# Editing a nanobody against serine acetyltransferase

The target was serine acetyltransferase from Eubacteriales: MEKNMIKSKKDLKEYIDADNGWMKTSGFKAKLIERLANYPTYELKKFTIYLRKQEYYINTANGSKIKGLLGLYYERKKNRLGMRLGIEIGPNCFGKGLTISHGGSIIVNSSVKAGEYCMLHGANCLGNNGSTNDAPILGNNVDVGIGAVIIGGVTVADNVKIGANAVVNRSITEEGSVYVGIPARKVDKSK

The starting nanobody, numbered sequentially along its chain: QVQLQESGGGLVQAGGSLRLSCAASGYTDSIDRMGWYRQAPGKEREFVAAITRKGYSNYADSVKGRFTISRDNAKNTVYLQMNSLKPEDTAVYYCAALPKGGSEYDYWGQGTQVTVSS

In silico complex, binder last:
């Protein structure tokens, strides 16, 4: 079973290509304009590139001092850019296809594990609850709305959508469900 | 109504290995996540590792790279492979289960002693 880790140069390319997929810019002119104007999305995509390079070097170091130093180099670049964007995300938390839609305070505990194609819309906290060191575990395709918080040793099932400013403090086991509010509650589909 | 039974503890020299097992019985479909906590004499109980039904695992920093948690869903059993053991790993190890819809581990085993001698 693949454990959402970058273990080769091939994996690294796959993760970088999958991250921020719908926000990709194509074409030389568009890429130049994006860079010159320093669009927020340009900076966000740079953050994920540094994150994935850090993951590659730490995961493949196998005692190599040179790869260890390259891991620290990309960690530093990621951390410096992260402090400017308000983003703290450690290596090996997210599978491929992570999308970060907006900057702002995004804080992810280093023990968080999340699947593929998760989306963080900004102003998010994924952390322990202060009582234990347990961190959230998210499935695939989890959509974390702007301002939403997930705290504690909770599990969030695949394809769950978490509404803006929701606070999730209990596990969500029903795949594809929508939760909103403080504390987060399942949305009743019956209208 | 879930019962957890640990096994596999014992005495081992530093650098050695042990494999703990935790078998769940009863209404096991009500379990979301299973894991291990440990408590050394005079210290607070601390998180060690946890694993979901889908196989996603999470570890305390102090055991990353040395311990591996795994799960056999057919047997409702969770394993903790403990390698490169240190005297600091000496503790009673408790199996715990987090129920569906819960935020706290409500089911606990009786514990199994692990002693690592120098």
């Amino acid at each position: 079973m693949e454990k959402n880790m970058i273990k080769s140069k091939k994996d690294l390319k796959e993760y970088i290509d999958a991250d921020n997929g719908w926000m990709k810019t194509s074409g030389f002119k568009a890429k130049l304009i994006e860079r010159l104007a320093n669009y927020p999305t340009y900076e966000l995509k740079k953050f994920t590139i540094y994150l994935r390079k850090q993951e590659y070097y730490i995961n493949t170091a196998n005692g190599s001092k040179i790869k260890g130093l390259l891991g620290l180099y990309y960690e530093r670049k990621k951390n410096r850019l992260g402090m400017r964007l308000g983003i703290e995300i450690g290596p090996n938390c997210f599978g491929k296809g992570l999308t970060i839609s907006h900057g702002g305070s995004i804080i992810v505990n280093s023990s968080v594990k999340a699947g593929e194609y998760c989306m963080l819309h900004g102003a998010n906290c994924l952390g322990n609850n202060g009582s234990t060191n347990d961190a959230p575990i998210l499935g695939n395709n989890v959509d974390v709305g702007i301002g939403a918080v997930i705290i504690g040793g909770v599990t969030v099932a695949d394809n769950v959508k978490i509404g803006a400013n929701a606070v999730v403090n209990r596990s969500i086991t029903e795949e594809g469900s929508v939760y909103v509010g403080i504390p987060a509650r399942k949305v009743d589909k019956s209208k | 109504q879930v019962q957890l039974q640990e096994s596999g503890g014992g005495l081992v020299q530093a650098g050695g290995s042990l494999r703990l097992s935790c078998a769940a019985s009863g209404y096991t479909d009500s379990i979301d996540r299973m894991g291990w906590y440990r408590q050394a004499p005079g210290k607070e109980r601390e998180f060690v590792a946890a694993i979901t039904r889908k196989g996603y695992s999470n570890y305390a920093d102090s055991v990353k790279g040395r311990f591996t948690i795994s799960r056999d869903n057919a047997k409702n059993t969770v394993y903790l492979q403990m390698n490169s053991l240190k005297p600091e790993d000496t503790a009673v190890y408790y199996c715990a289960a987090l129920p569906k819809g819960g935020s706290e581990y409500d089911y606990w085993g009786q514990g199994t002693q692990v002693t690592v001698s120098s």

The structures and binding effects described here, however plausible, are predictions and not measurements.

Step 1. The edit was S to M at position 103, in the binder's CDR3. In its presence, predicted binding to the target appeared greatly diminished. The small serine had rested against the target's R170, whereas the methionine variant could not be placed on the target with confidence. A long, greasy side chain may have been a poor fit beside that arginine. The starting design remained the current lead.

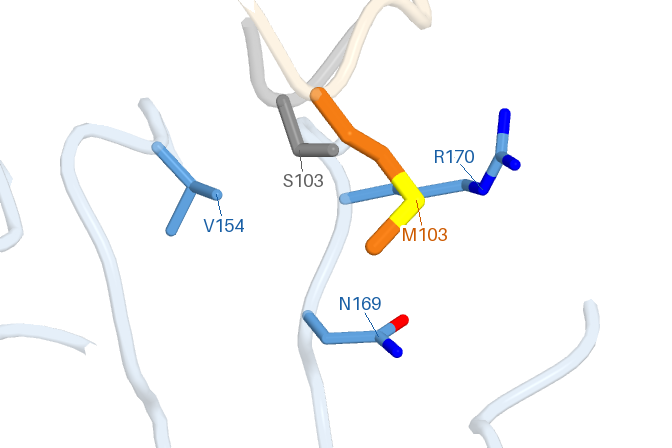
S to M at position 103, overlaid on the earlier pose near target V154, N169 and R170, with the old side chain gray, the new one orange and target residues blue. Throughout, dashed lines are the polar contacts of just the one model drawn; a bond that most other predictions lack is treated as absent in the text.

Step 2. Three edits came together: G to E at position 55 and S to N at position 57 in CDR2, and Y to N at position 105 in CDR3. With these in place, the binder was predicted to underperform the current lead by a wide margin. The original residues had only grazed the target, at M1, K113 and D134 respectively. No reliable pose emerged, and such light contacts did little to explain why. All three edits were dropped.

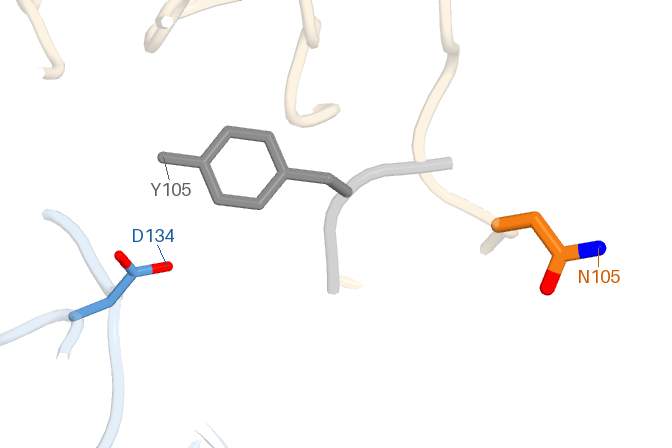
Y to N at position 105, overlaid on the earlier pose beside target D134.

Step 3. Once L to Q at position 98 in CDR3 was considered, binding was expected to increase greatly relative to the current lead. Leucine had only brushed the target's G153 and S171. Glutamine hydrogen-bonded to both the G153 backbone and S171, so its amide probably satisfied polar groups that a hydrocarbon could not. Nearby, the binder's T52 gained packing on target T155, and its Y56 gained a hydrogen bond to target D158. The binder also gave up hydrogen bonds from D32 to target T155 and from R33 to the target's G153 backbone, along with N58's packing on target S111. This variant became the current lead.

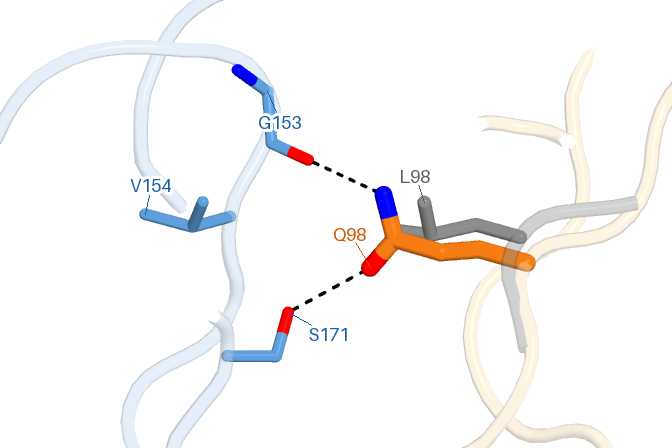
L to Q at position 98, with target G153, V154 and S171.

Step 4. The edits were K to T at position 54 in CDR2, with Q to V at position 98 and G to D at position 102 in CDR3. In their presence, modelled binding appeared sharply diminished. The binder's K54 had formed salt bridges with target D158 and E175, which threonine could not replace. Valine lacked the amide behind Q98's hydrogen bonds, and aspartate added a charge where the binder's backbone met target S171. Any of these could have cost the variant its convincing pose, and none was kept.

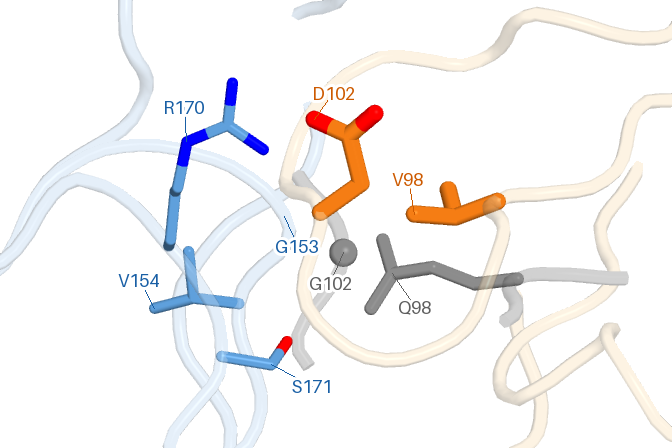
G to D at position 102 and Q to V at position 98, with target G153, V154, R170 and S171.

Step 5. This step combined R to I at position 33 in CDR1 with Y to L at position 56 and Y to D at position 59 in CDR2. The binder was predicted to fall far short of the current lead. Its R33 had made a salt bridge with target D134, hydrogen-bonded to T155 and the backbones of A135 and V154, and packed on I137 and G153. Its Y56 had lain against target I137 and G139 and bonded to N140 and D158, while its Y59 backbone had bonded to target S111. Losing the arginine's network was a plausible cause, but the variant had no dependable pose, and the discarded edits could not be judged separately.

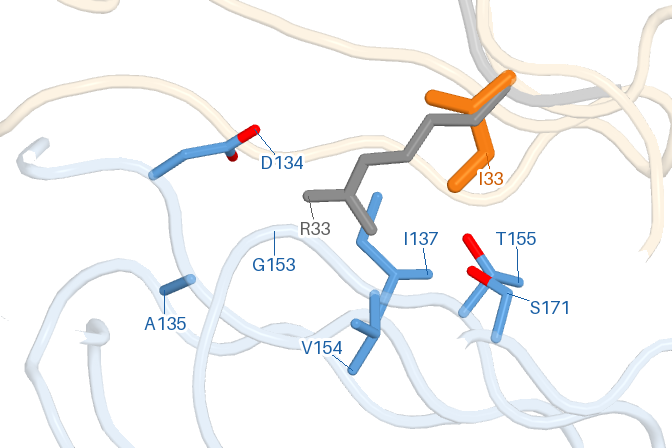
R to I at position 33, overlaid on the earlier pose among target D134, A135, I137, G153, V154 and T155.

Step 6. Next came one edit per loop: D to S at position 29, S to T at position 57 and P to L at position 99. Binding was expected to decrease steeply relative to the current lead. The binder's D29 and P99 had no lasting contact with the target, and its S57 only skimmed target K113 and I137. The contacts therefore did not explain why the variant lacked a credible pose. The lead stayed as it was.

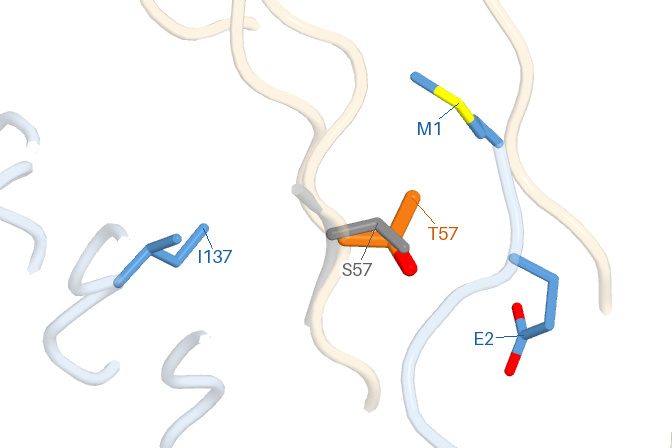
S to T at position 57, with target M1, E2 and I137.

Step 7. In the presence of R to S at position 53 in CDR2, predicted binding appeared diminished. Neither side chain touched the target consistently, so no lost contact accounted for this. The arginine may have helped indirectly, through its charge or the shape of the loop, and it was retained.

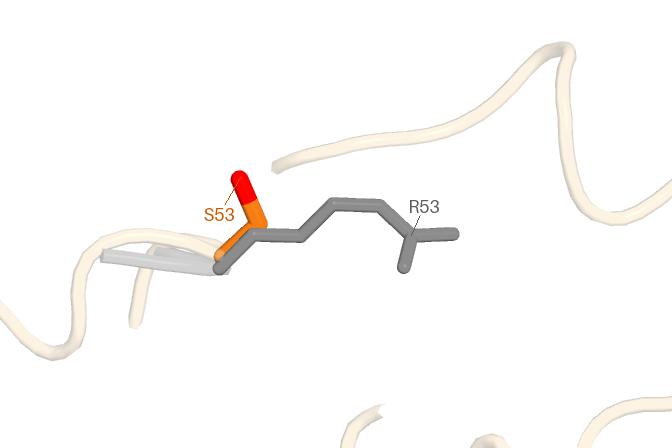
R to S at position 53, with no target residue close enough to be drawn.

Step 8. With R to A at position 33, T to L at position 52 and Y to F at position 56 in place, the binder was predicted to roughly match the current lead. It did so in a different pose. The original residues had all touched target I137, and T52 had also packed on target T155. Now the binder's A33 lay against target L70, its L52 against L69, L70 and Y73, and its F56 against L69 and L72. Trading polar groups for hydrophobic ones seemed to have redirected it to a greasier patch, so the tie did not show that the old residues were dispensable at the original site. The lead was unchanged.

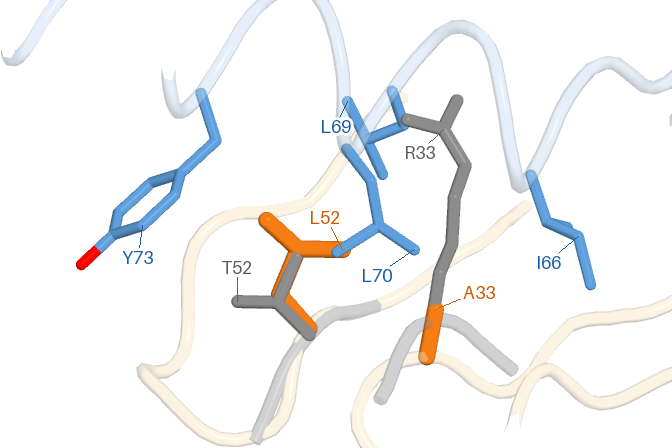
R to A at position 33 and T to L at position 52, with the old binder overlaid on the variant's pose near target I66, L69, L70 and Y73.

Step 9. Once D to S at position 32, S to T at position 57 and P to S at position 99 were considered, binding was expected to drop far below that of the current lead. The binder's D32 had been only lightly in touch with target T155, and the other two positions contributed little or no contact. The variant's placement was uncertain, for no reason the contacts made clear, and it was set aside.

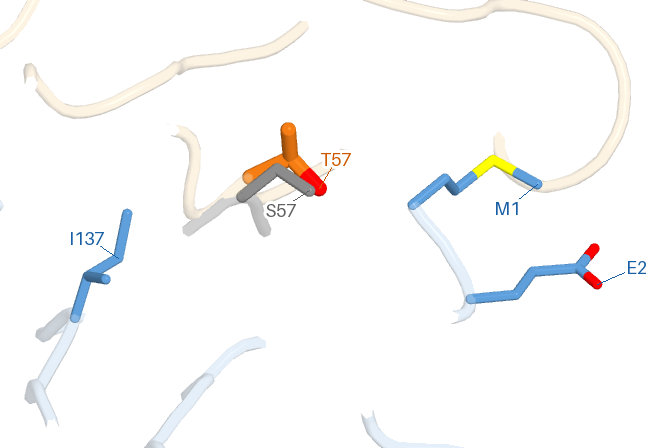
S to T at position 57, shown near target M1, E2 and I137.

Step 10. The edits were D to S at position 29, S to T at position 57 and K to R at position 100. In their presence, computed binding appeared much diminished. Only the binder's K100, in CDR3, had made a firm contact, packing on target T173. Arginine kept the charge in a broader tip, but no trustworthy pose was found and the lead stood. Threonine at position 57 had now appeared in three poorly predicted variants, although always alongside other edits.

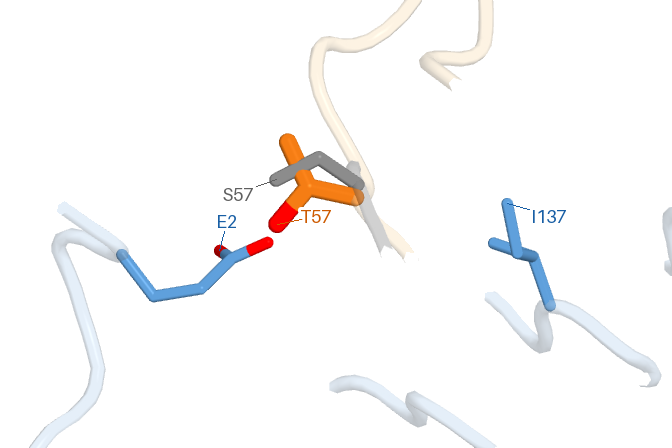
S to T at position 57, overlaid on the earlier pose near target E2 and I137.

Step 11. With Y to A at position 56 as its only edit, the binder was predicted to underperform the current lead badly. Tyrosine had covered target I137 and G139 and hydrogen-bonded to N140 and D158. Alanine kept just a faint touch on I137. A methyl group was probably too small to cover that hydrophobic side chain, and the edit was rejected.

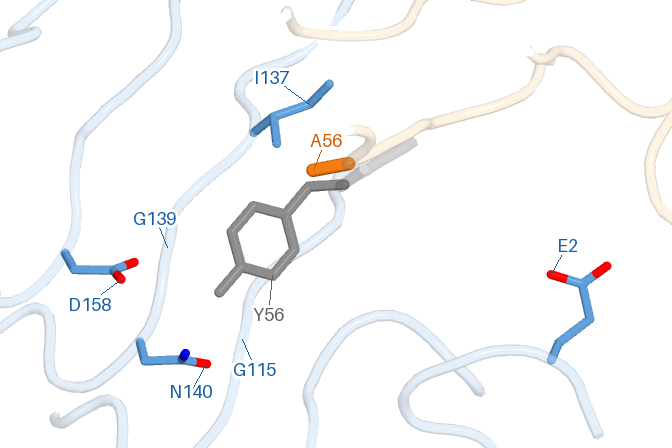
Y to A at position 56, with target I137, G139, N140 and D158.

Step 12. Once Y to Q at position 56 was considered, binding was expected to decrease greatly relative to the current lead. Glutamine offered more length than alanine and could in principle form hydrogen bonds, yet the variant found no secure pose. This suggested that tyrosine's nonpolar surface against target I137 mattered in a way a polar amide could not reproduce. The edit was not carried forward.

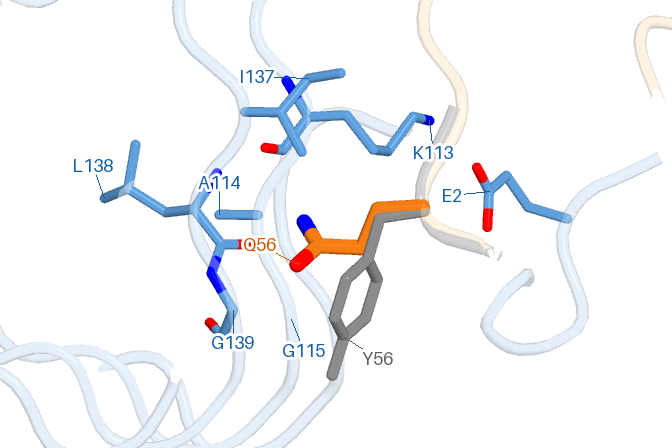
Y to Q at position 56, overlaid on the earlier pose near target K113, I137, L138 and G139.

Step 13. This step joined Y to L at position 56 with P to A at position 99 and G to S at position 102. In their presence, predicted binding appeared enhanced. Leucine kept the packing on target I137 while giving up tyrosine's other contacts, consistent with hydrophobic cover being the main job there. The binder's A99, like the proline, made no steady contact, and its S102 preserved glycine's backbone hydrogen bonds to target S171. Its T52 no longer packed on target T155. The contacts did not explain the gain, and no single edit could be credited. All three passed into the new lead.

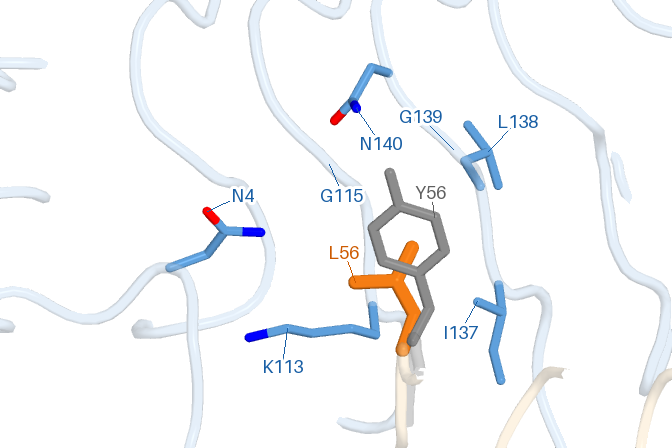
Y to L at position 56, with target K113, I137, G139 and N140.

Step 14. With R to F at position 33, Y to S at position 59 and Y to F at position 105 in place, the binder was predicted to trail the current lead by a long way. Phenylalanine could supply neither R33's salt bridge to target D134 nor the hydrogen bond that the binder's Y105 made to the same aspartate. The binder's Y59 had bonded to target S111 through its backbone, which serine might have preserved. Removing two partners of D134 may explain the lack of a reliable pose, though the edits were not separated. None was adopted.

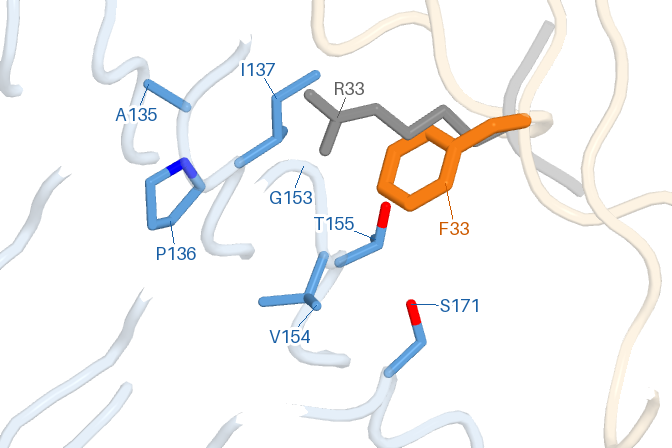
R to F at position 33, overlaid on the earlier pose among target A135, I137, G153, V154 and T155.

Step 15. The edits were L to I at position 56, N to Y at position 58 and S to A at position 103. Binding was expected to decrease sharply relative to the current lead. The binder's N58, in CDR2, had hydrogen-bonded to the backbones of target S111 and A135 and packed on I137, a setting that a bulky tyrosine might not fit. The other edits reshaped side chains resting on target I137 and R170. Without a confident placement, the cause remained open, and the lead was kept.

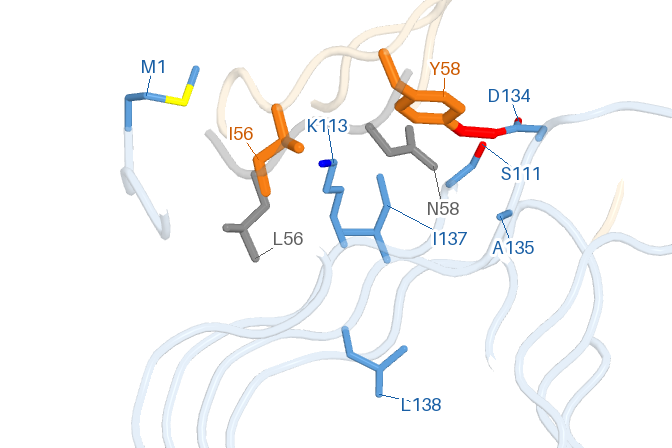
N to Y at position 58 and L to I at position 56, with target S111, A135 and I137.

Step 16. In the presence of K to H at position 100, modelled binding appeared diminished. Histidine kept lysine's packing on target T173 and added a hydrogen bond to it, while the binder's T52 regained packing on target T155. These added contacts did not explain the decline, and showed that a new hydrogen bond need not improve a design. Lysine stayed.

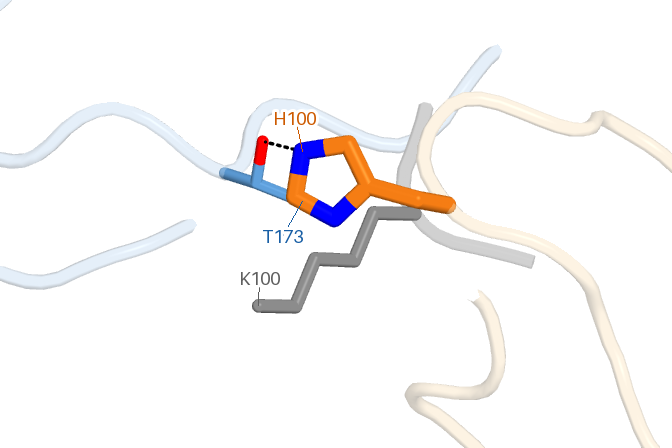
K to H at position 100, beside target T173.

Step 17. With Y to G at position 105 in place, the binder was predicted to perform far below the current lead. The tyrosine had both packed on and hydrogen-bonded to target D134. Glycine removed the whole side chain and may also have loosened CDR3, either of which could explain why no convincing pose remained. The edit was dropped.

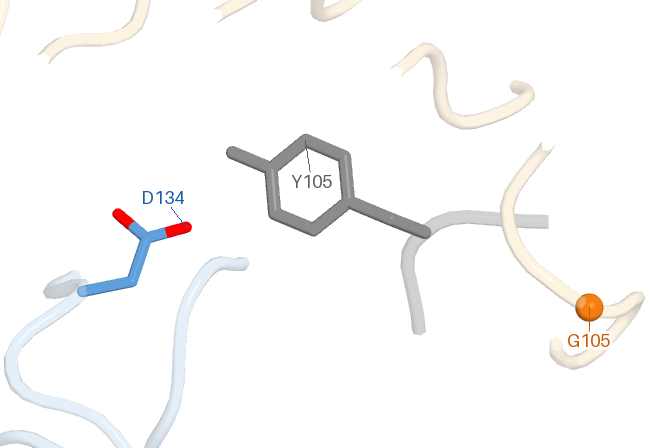
Y to G at position 105, overlaid on the earlier pose next to target D134.

Step 18. Once R to M at position 33 was considered, binding was expected to fall steeply relative to the current lead. Methionine offered a long, flexible chain, but lacked the charged tip that had paired with target D134 and bonded to A135, V154 and T155. The variant could not be positioned reliably. Because this edit came alone, it gave the clearest sign that this site depended on arginine's polar chemistry, and R33 was retained.

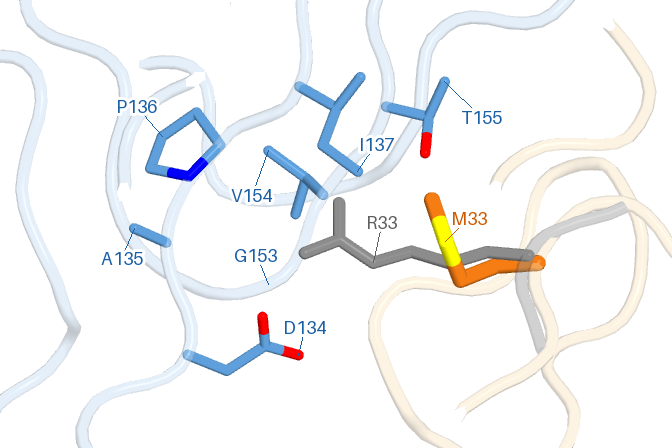
R to M at position 33, overlaid on the earlier pose among target D134, A135, I137, V154 and T155.

The best design overall came from step 13. It carried Y to L at position 56, L to Q at position 98, P to A at position 99 and G to S at position 102. It had a confidently modelled interface and was predicted to bind far better than the start.

Its sequence was: QVQLQESGGGLVQAGGSLRLSCAASGYTDSIDRMGWYRQAPGKEREFVAAITRKGLSNYADSVKGRFTISRDNAKNTVYLQMNSLKPEDTAVYYCAAQAKGSSEYDYWGQGTQVTVSS

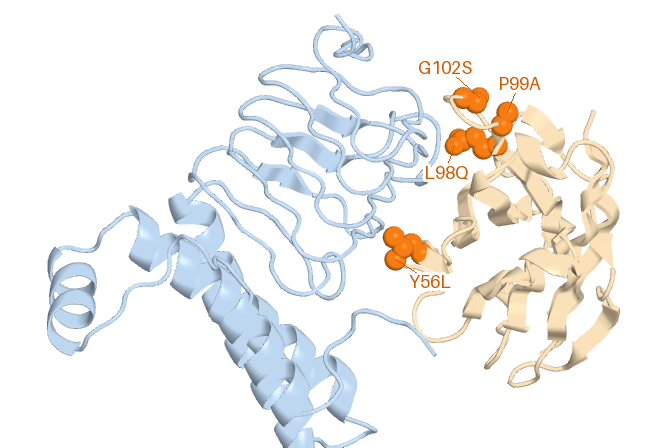
The whole final complex, with the target pale blue, the binder pale orange and the side chains that differ from the start as orange spheres.

Against these target loops, the predictions favored a largely polar binding surface. They favored arginine at binder position 33 and tyrosine at 105, both engaging target D134 with support from the framework's Y37 and F47. At binder position 98 they favored glutamine, whose amide reached target S171 and the G153 backbone. Target I137 appeared to want a sizeable hydrophobic partner at binder position 56, such as leucine or tyrosine, with the binder's T52 and N58 alongside.

The favored design also paired its K54 with target D158 and E175, and used N58, Y59, D61 and K64 to hydrogen-bond around target S110 and S111. Small residues at binder positions 101 to 103 lay along target R170 and S171, and K100 rested on target T173. Several of these roles were never tested by a single edit.

The predictions disfavored hydrophobic replacements for the binder's R33, alanine or glutamine at position 56, methionine at 103 and glycine at 105. More mildly, they disfavored histidine at 100 and serine at 53, a reminder that even a residue with no steady target contact was not necessarily free to change.